A minibinder against a gammaproteobacterial DNA/RNA non-specific endonuclease

A single glutamate on a loop of the endonuclease draws four side chains of the starting 83-residue minibinder around it. Binding is assessed by computer throughout, so all structures and outcomes are predictions rather than measurements.

Target sequence: MYDVTVAHDGQPVVYSYETDHLGRVVRVQGSLALSIAETPKERDKNHRNPRTQRKYGGPVKEYDGGHLIATLFQGPAEKVNLVPQLAEQNRHGKWRRMEEKWAQHLKVDDRVDVDVFIIYNDTSETPSKFKTAYRVNDGKLIKQDFKNK

Starting binder: MPTYEEAREELYRLAREARPGESVTLYVESRYSSGRLAAVITQTITRTRDEDGYPTYRYVYRARYFPSPRPGSVTQTFRITRR

Computed backbone of the complex, before any changes:
């Protein structure tokens, strides 16, 4: 049993990604839709880039292979949707809280359109920050920045 | 191509060989053993250029999932086209 609200087929999604000349993702945009349940795609393993980096002075800075568009919103398990993301921000911080707000809107049939820019300050694959923007229905554009180094 | 991983590797290979403006699309169809459609996914990679003329790529991921009252194993089929 997936979810008590599973009376409908899934809403289709279209997510667009742009890369820079180093092949790193610099932008993702799309209209969000909640995932209904476990799917064949979500069961497939995706090979994460296996780099484990401790960066910084204390034992606590740790990067995950974070989804730019979370699986909750049908985000693909593709390389272009995965970046090294600070674990404390990704799992327990304001990025997660932003995603929770998106999910709450979608549960009441609001439209949520997102536009996320991924900023790098070096030639590595680890972004320095994320600049996010989203709009609920025809409302104001809401912007929020996230440090990643 | 027998697996999704192998299909993705072929998609990426063809996209790297693409000329500016060309695109490559991977189509994935998943079906339950009953024959019911479980998912339709496409991934299109288009070779583009940034504002300075360096080669870049645009990925467009499209997906739709169809729940089943009796979910089970799925079979996937793959097709790649170029344009």
């Amino acid at each position: 049993m997936y979810d008590v609200t599973v009376a409908h087929d899934g809403q289709p999604v279209v997510y667009s990604y742009e890369t820079d000349h180093l092949g790193r993702v610099v932008r993702v945009q799309g209209s969000l839709a909640l995932s209904i349940a476990e799917t064949p795609k979500e069961r497939d393993k995706n090979h994460r880039n296996p780099r484990t980096q401790r960066k910084y002075g204390g034992p606590v800075k740790e990067y995950d292979g974070g989804h730019l568009i979370a699986t909750l919103f049908q985000g693909p398990a593709e390389k272009v949707n995965l970046v090294p993301q600070l674990a404390e921000q990704n799992r327990h911080g304001k990025w997660r809280r932003m995603e929770e707000k998106w999910a709450q809107h979608l549960k009441v049939d609001d439209r949520v359109d997102v536009d996320v820019f991924i900023i790098y300050n070096d030639t590595s694959e680890t972004p320095s920050k994320f600049k996010t923007a989203y709009r609920v229905n025809d409302g104001k554009l809401i912007k929020q920045d996230f440090k990643n180094k | 191509m027998p697996t999704y991983e192998e299909a993705r590797e072929e998609l990426y290979r063809l996209a790297r060989e693409a000329r500016p403006g060309e695109s490559v699309t991977l189509y994935v169809e998943s079906r339950y053993s009953s024959g019911r459609l479980a998912a339709v996914i496409t991934q299109t990679i288009t070779r583009t250029r940034d504002e300075d003329g360096y080669p870049t790529y645009r990925y467009v991921y499209r997906a739709r999932y169809f729940p089943s009252p009796r979910p089970g194993s799925v079979t996937q089929t793959f097709r790649i086209t170029r344009r």

That glutamate is the target's Glu78, met by the binder's Tyr4, Arg8 and Tyr12 from the first helix and Gln43 from the second strand. The binder's third strand pairs backbone to backbone with the target from Gly10 to Thr19. Every change is made in the binder, on the current lead, and is carried forward only where stated.

The first variant changes arginine 8, which forms a salt bridge with target Glu78, to isoleucine. Against the starting design, predicted binding is a tie. The pose shifts and isoleucine only grazes Glu78, suggesting that this design can manage without the bridge.

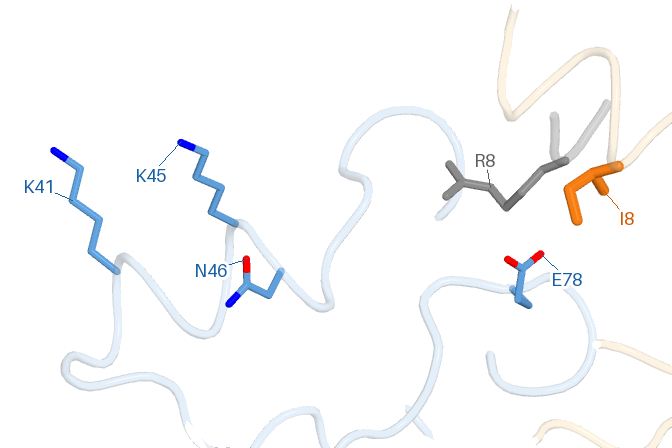
Arginine 8 (gray) to isoleucine (orange), with target Lys41, Lys45, Asn46 and Glu78 in blue. These views use one predicted model apiece and draw its polar contacts as dashes; the text goes by what most predictions agree on, which may be fewer bonds.

Arginine 8 next goes to aspartate, replacing the same bridging residue. The predicted interaction is severely undermined, and no reliable pose emerges. A carboxylate facing target Glu78 probably brings a repulsion that neutral isoleucine avoids.

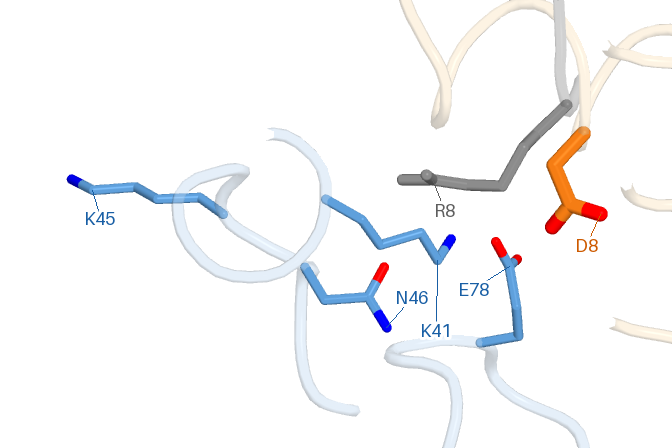
Arginine 8 to aspartate, overlaid on the earlier pose, with target Lys45, Asn46 and Glu78.

The next variant changes tyrosine 4 to phenylalanine, tyrosine 57 to glutamate and tyrosine 65 to isoleucine. Tyr4 hydrogen-bonds to target Glu78, while the other two pair through their backbones with target Thr19 and Gly10. It looks like a far worse binder in the model, with its placement uncertain. Phenylalanine lacks the bonding hydroxyl, but any of the three could be responsible.

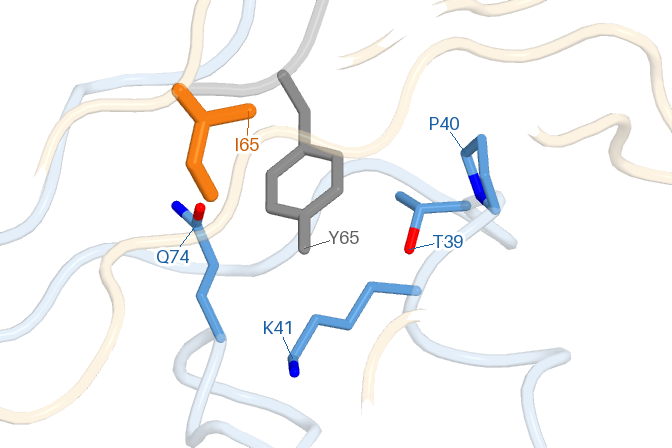
Tyrosine 65 to isoleucine, overlaid on the earlier pose, with target Pro40, Lys41 and Gln74.

Tyrosine 4 to leucine comes with proline 55 to glutamate and arginine 58 to aspartate. Besides Tyr4's bond to target Glu78, the old residues make only glancing contacts, Pro55 with target Asp20 and His21, and Arg58 with Ser16 and Tyr17. The set is predicted to destabilize binding strongly, leaving no dependable pose. Added negative charge beside an acidic target strand may contribute.

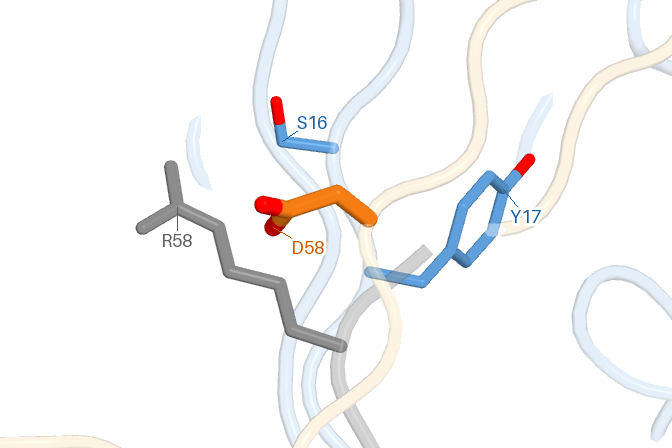
Arginine 58 to aspartate, with target Ser16 and Tyr17.

Glutamate 5, a helix residue with no lasting target contact, becomes histidine. Predicted binding is far worse than the current lead's. The complex cannot be placed with confidence, and the contacts offer no explanation.

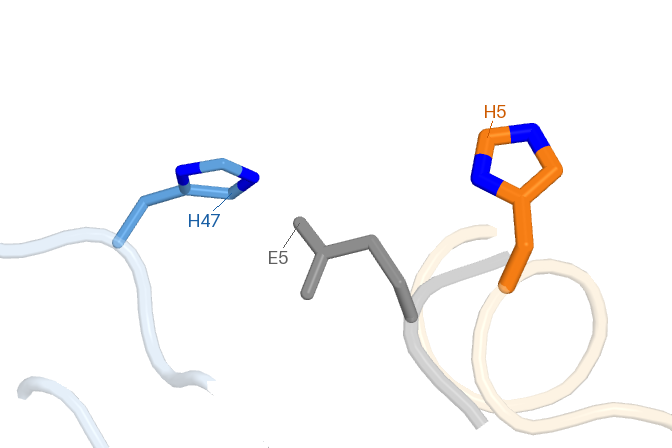
Glutamate 5 to histidine, overlaid on the earlier pose, with target His47.

Proline 67, in the loop after the third strand, rests against target Val6, Asp9 and Ile36 and is changed to histidine. This enhances predicted affinity, and the variant becomes the current lead. In a shifted pose, His67 lies against target Ala7 and His8 and makes a backbone hydrogen bond with Asp9. Unlike proline, histidine can donate hydrogen bonds, which may suit this polar loop.

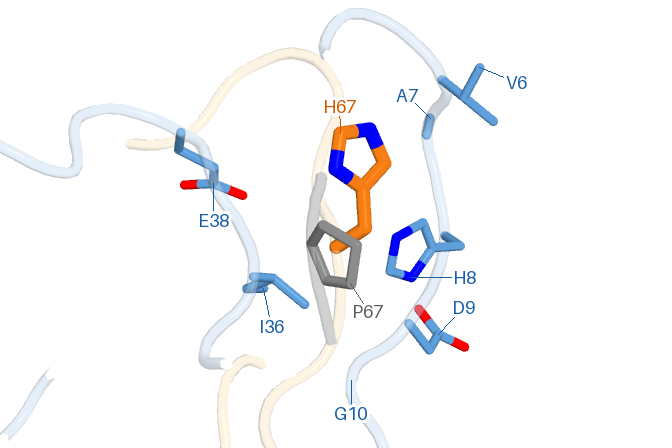
Proline 67 to histidine, with target Val6, Ala7, His8, Asp9 and Ile36.

Arginine 8 to isoleucine is tried on the new lead, where the arginine both leans on target Glu78 and forms the salt bridge. The predicted advantage goes to the current lead. Isoleucine keeps the packing, and binder Tyr59 gains contact with target Thr19, but the bridge is gone. Charge pairing seems to matter more in this pose than at the start.

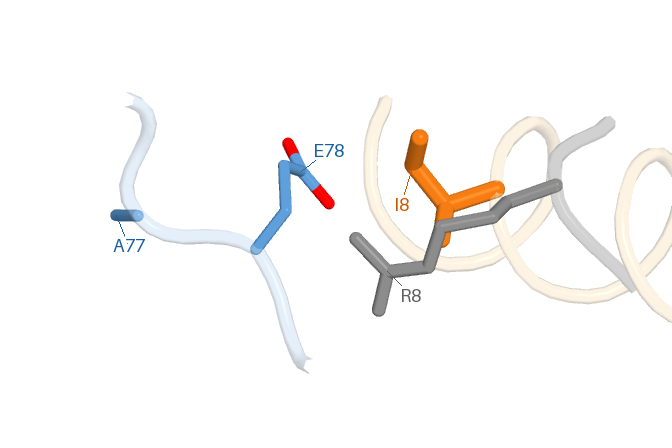
Arginine 8 to isoleucine, with target Ala77 and Glu78.

Arginine 8 to isoleucine is then combined with arginine 62 to phenylalanine and phenylalanine 66 to tyrosine, at positions touching target Glu78, Val14 and Asp9, respectively. The modelled interaction is greatly weakened. Phe62 covers target Pro12 as well as Val14, but Ile8 hardly reaches Glu78 and Tyr66 only skims His8 and Asp9. The missing bridge probably explains part of the loss.

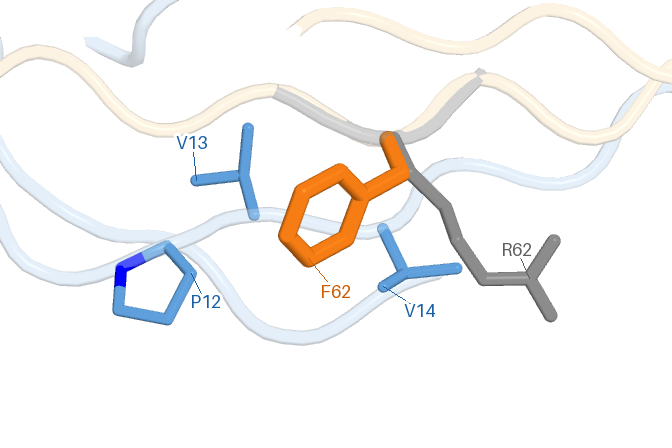
Arginine 62 to phenylalanine, with target Pro12, Val13 and Val14.

Another variant changes glutamine 43 to glutamate, tyrosine 54 to phenylalanine and tyrosine 65 to tryptophan. Gln43 hydrogen-bonds to target Glu78, Tyr54 rests on His21, and Tyr65 touches Ile36 while pairing with Gly10. The model makes this a much poorer binder. Phe54 keeps its contact, but Glu43 puts like charge beside Glu78 and Trp65 leaves Ile36. The pose moves, costing binder Thr56 its contacts with target Thr19 and Asp20, and His67 its bond to Asp9. Repulsion is a plausible cause, though not isolated.

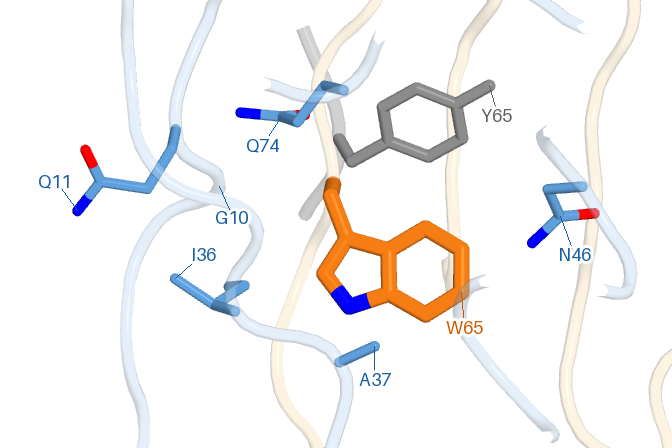
Tyrosine 65 to tryptophan, with target Gly10, Ile36 and Gln74.

Glutamate 5, still without a steady partner, is changed to aspartate. The predicted effect on binding is neutral. The shorter acid keeps the charge and likewise makes no lasting contact.

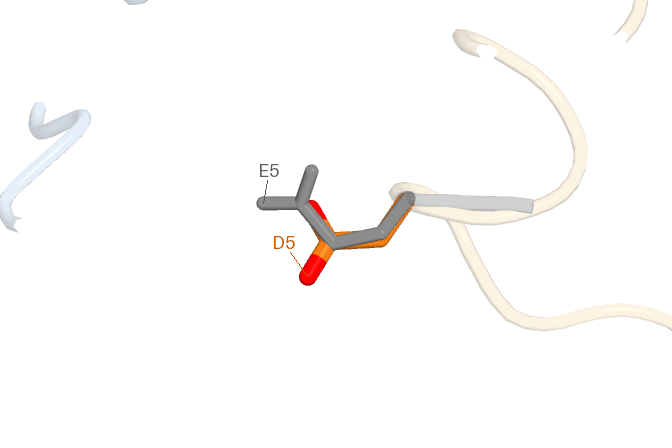
Glutamate 5 to aspartate, with the old binder overlaid on the new pose and no target residue close enough to draw.

Tyrosine 59 to glycine, arginine 62 to histidine and histidine 67 to valine are made together. Tyr59 pairs with target Tyr17 and lies against it, Glu78 and Val80; Arg62 touches target Val14, and His67 meets Ala7 to Asp9. Binding is computed to be far worse, with no trustworthy pose. Glycine may loosen the pairing strand, and valine may forfeit histidine's gain, but their shares are unknown.

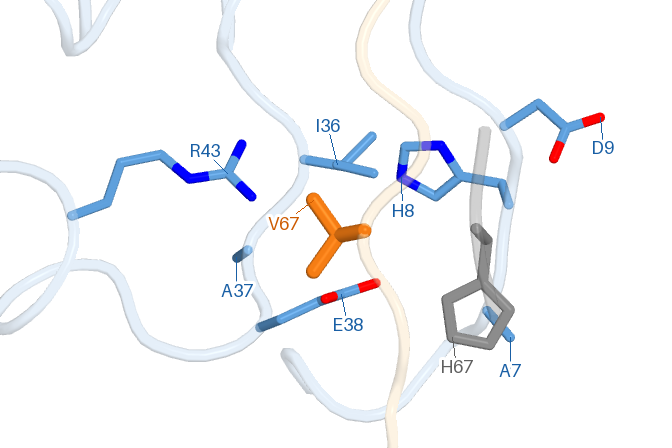
Histidine 67 to valine, overlaid on the earlier pose, with target Ala7, His8 and Asp9.

Glutamine 43 to methionine, tyrosine 54 to arginine and tyrosine 65 to glutamate replace side chains touching target Glu78, His21 and Ile36, respectively. The combination raises predicted affinity and becomes the current lead. Met43 lies against Glu78 without the former hydrogen bond, and Arg54 keeps the His21 contact. Glu65 retains the Gly10 pairing, hydrogen-bonds to target Ser35, His47 and the Ile36 backbone, and also touches Gln74. A carboxylate accepting several hydrogen bonds is the likeliest source of the gain, although it is not tested alone.

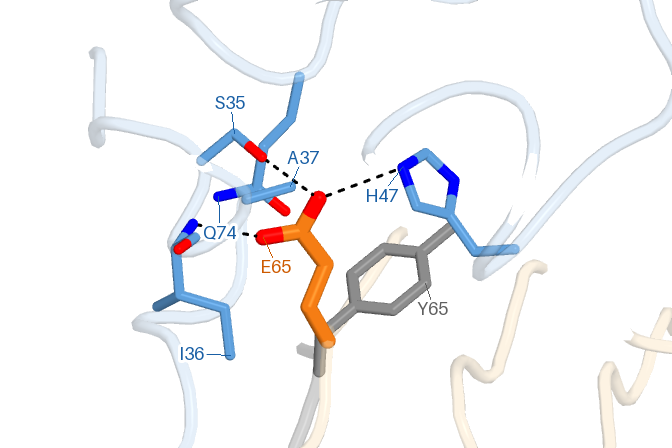
Tyrosine 65 to glutamate, with target Ser35, Ile36, His47 and Gln74.

Proline 55, which brushes target Asp20 and His21, goes to glutamine. Predicted binding is level with the current lead. Glutamine is equally peripheral, and a new contact between binder Tyr4 and target Arg48 brings no evident benefit.

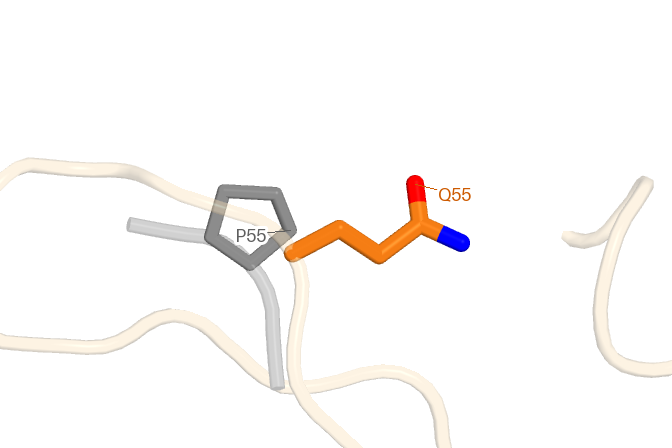
Proline 55 to glutamine, with no target residue close enough to draw.

Proline 55, arginine 58 and tyrosine 59 all go to methionine. The first two sit at the fringe, whereas Tyr59 lies against target Tyr17, Glu78 and Val80. The modelled interaction is essentially undisturbed. Met55 and Met58 stay marginal, and Met59 loses the ring's packing but keeps the backbone bond to Tyr17, suggesting that strand pairing matters more here.

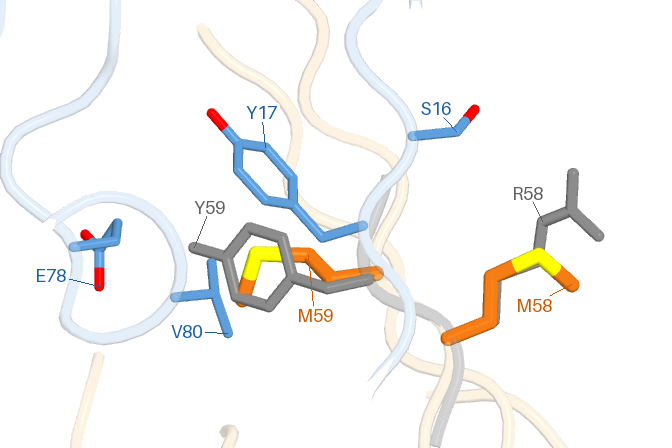
Tyrosine 59 and arginine 58 to methionine, with target Ser16, Tyr17, Glu78 and Val80.

Tyrosine 4 to glutamine is joined by isoleucine 41 to tryptophan and arginine 64 to methionine. Tyr4 bonds to target Glu78, Ile41 grazes His47, and Arg64 bonds to the Gly10 backbone while resting on Pro12. The variant looks neither better nor worse in the prediction. Both hydrogen bonds disappear, as does binder Thr56's contact with target Thr19; Met64 stays on Pro12, and Trp41 skims Asn46 and Glu78. Neither bond appears essential in this setting.

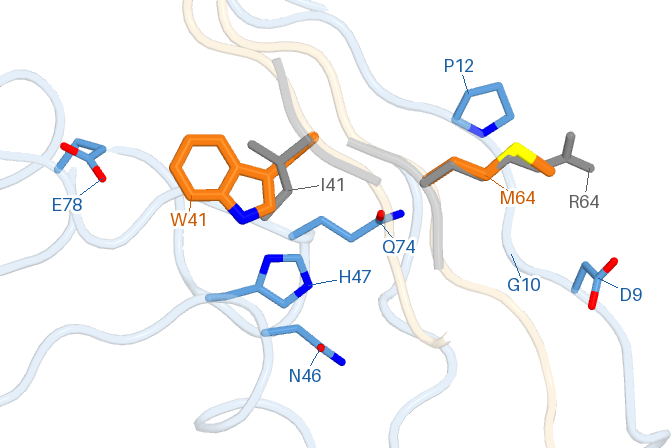
Arginine 64 to methionine and isoleucine 41 to tryptophan, with target Gly10, Pro12, Asn46, His47 and Glu78.

Glutamate 5 to glutamine, isoleucine 41 to aspartate and proline 55 to threonine alter residues in faint contact with target Asn49, His47, and Asp20 and His21, respectively. The set is predicted to be neutral for binding. Gln5 brushes target Asn49 and Thr52, Asp41 has no steady partner, and Thr55 stays marginal, so little seems gained or lost.

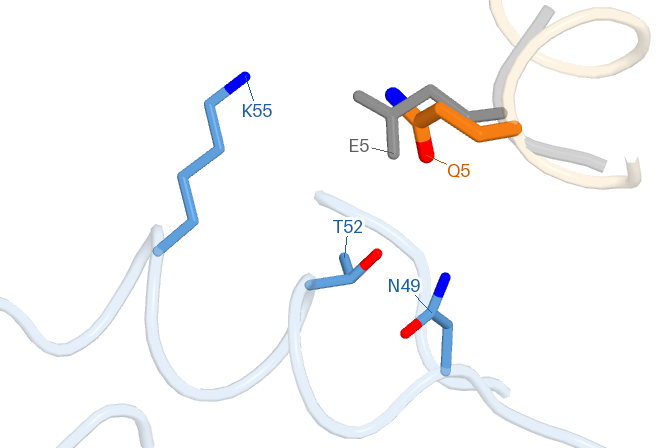
Glutamate 5 to glutamine, with target Asn49, Thr52 and Lys55.

The best design overall carries proline 67 to histidine, glutamine 43 to methionine, tyrosine 54 to arginine and tyrosine 65 to glutamate. It is predicted to bind far better than the start, with a confidently modelled interface.

Final binder: MPTYEEAREELYRLAREARPGESVTLYVESRYSSGRLAAVITMTITRTRDEDGRPTYRYVYRAREFHSPRPGSVTQTFRITRR

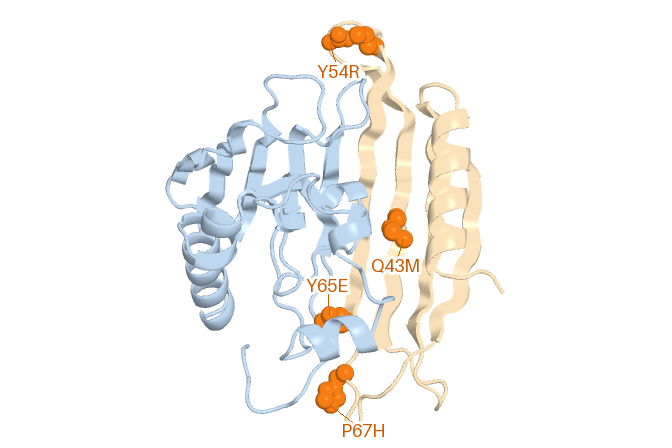
The final complex, with the target pale blue, the binder pale orange and the changed side chains as orange spheres.

For this target, the predictions favor a binder strand that pairs with target Gly10, Val13, Tyr15, Tyr17 and Thr19 through positions 65, 63, 61, 59 and 57. At one end, they favor histidine at 67 against the target's Ala7 to Asp9 and, apparently, glutamate at 65 reaching Ser35, Ile36 and His47. Target Glu78 is best served by arginine at 8 and an uncharged side chain such as methionine at 43, alongside the retained Tyr12. Binder positions 4, 41, 55, 58, 59 and 64 tolerate some replacements, mostly tested in combination. The predictions argue against acids facing Glu78 and against histidine at 5, and, less certainly, against glycine in the pairing strand and tryptophan or isoleucine at 65.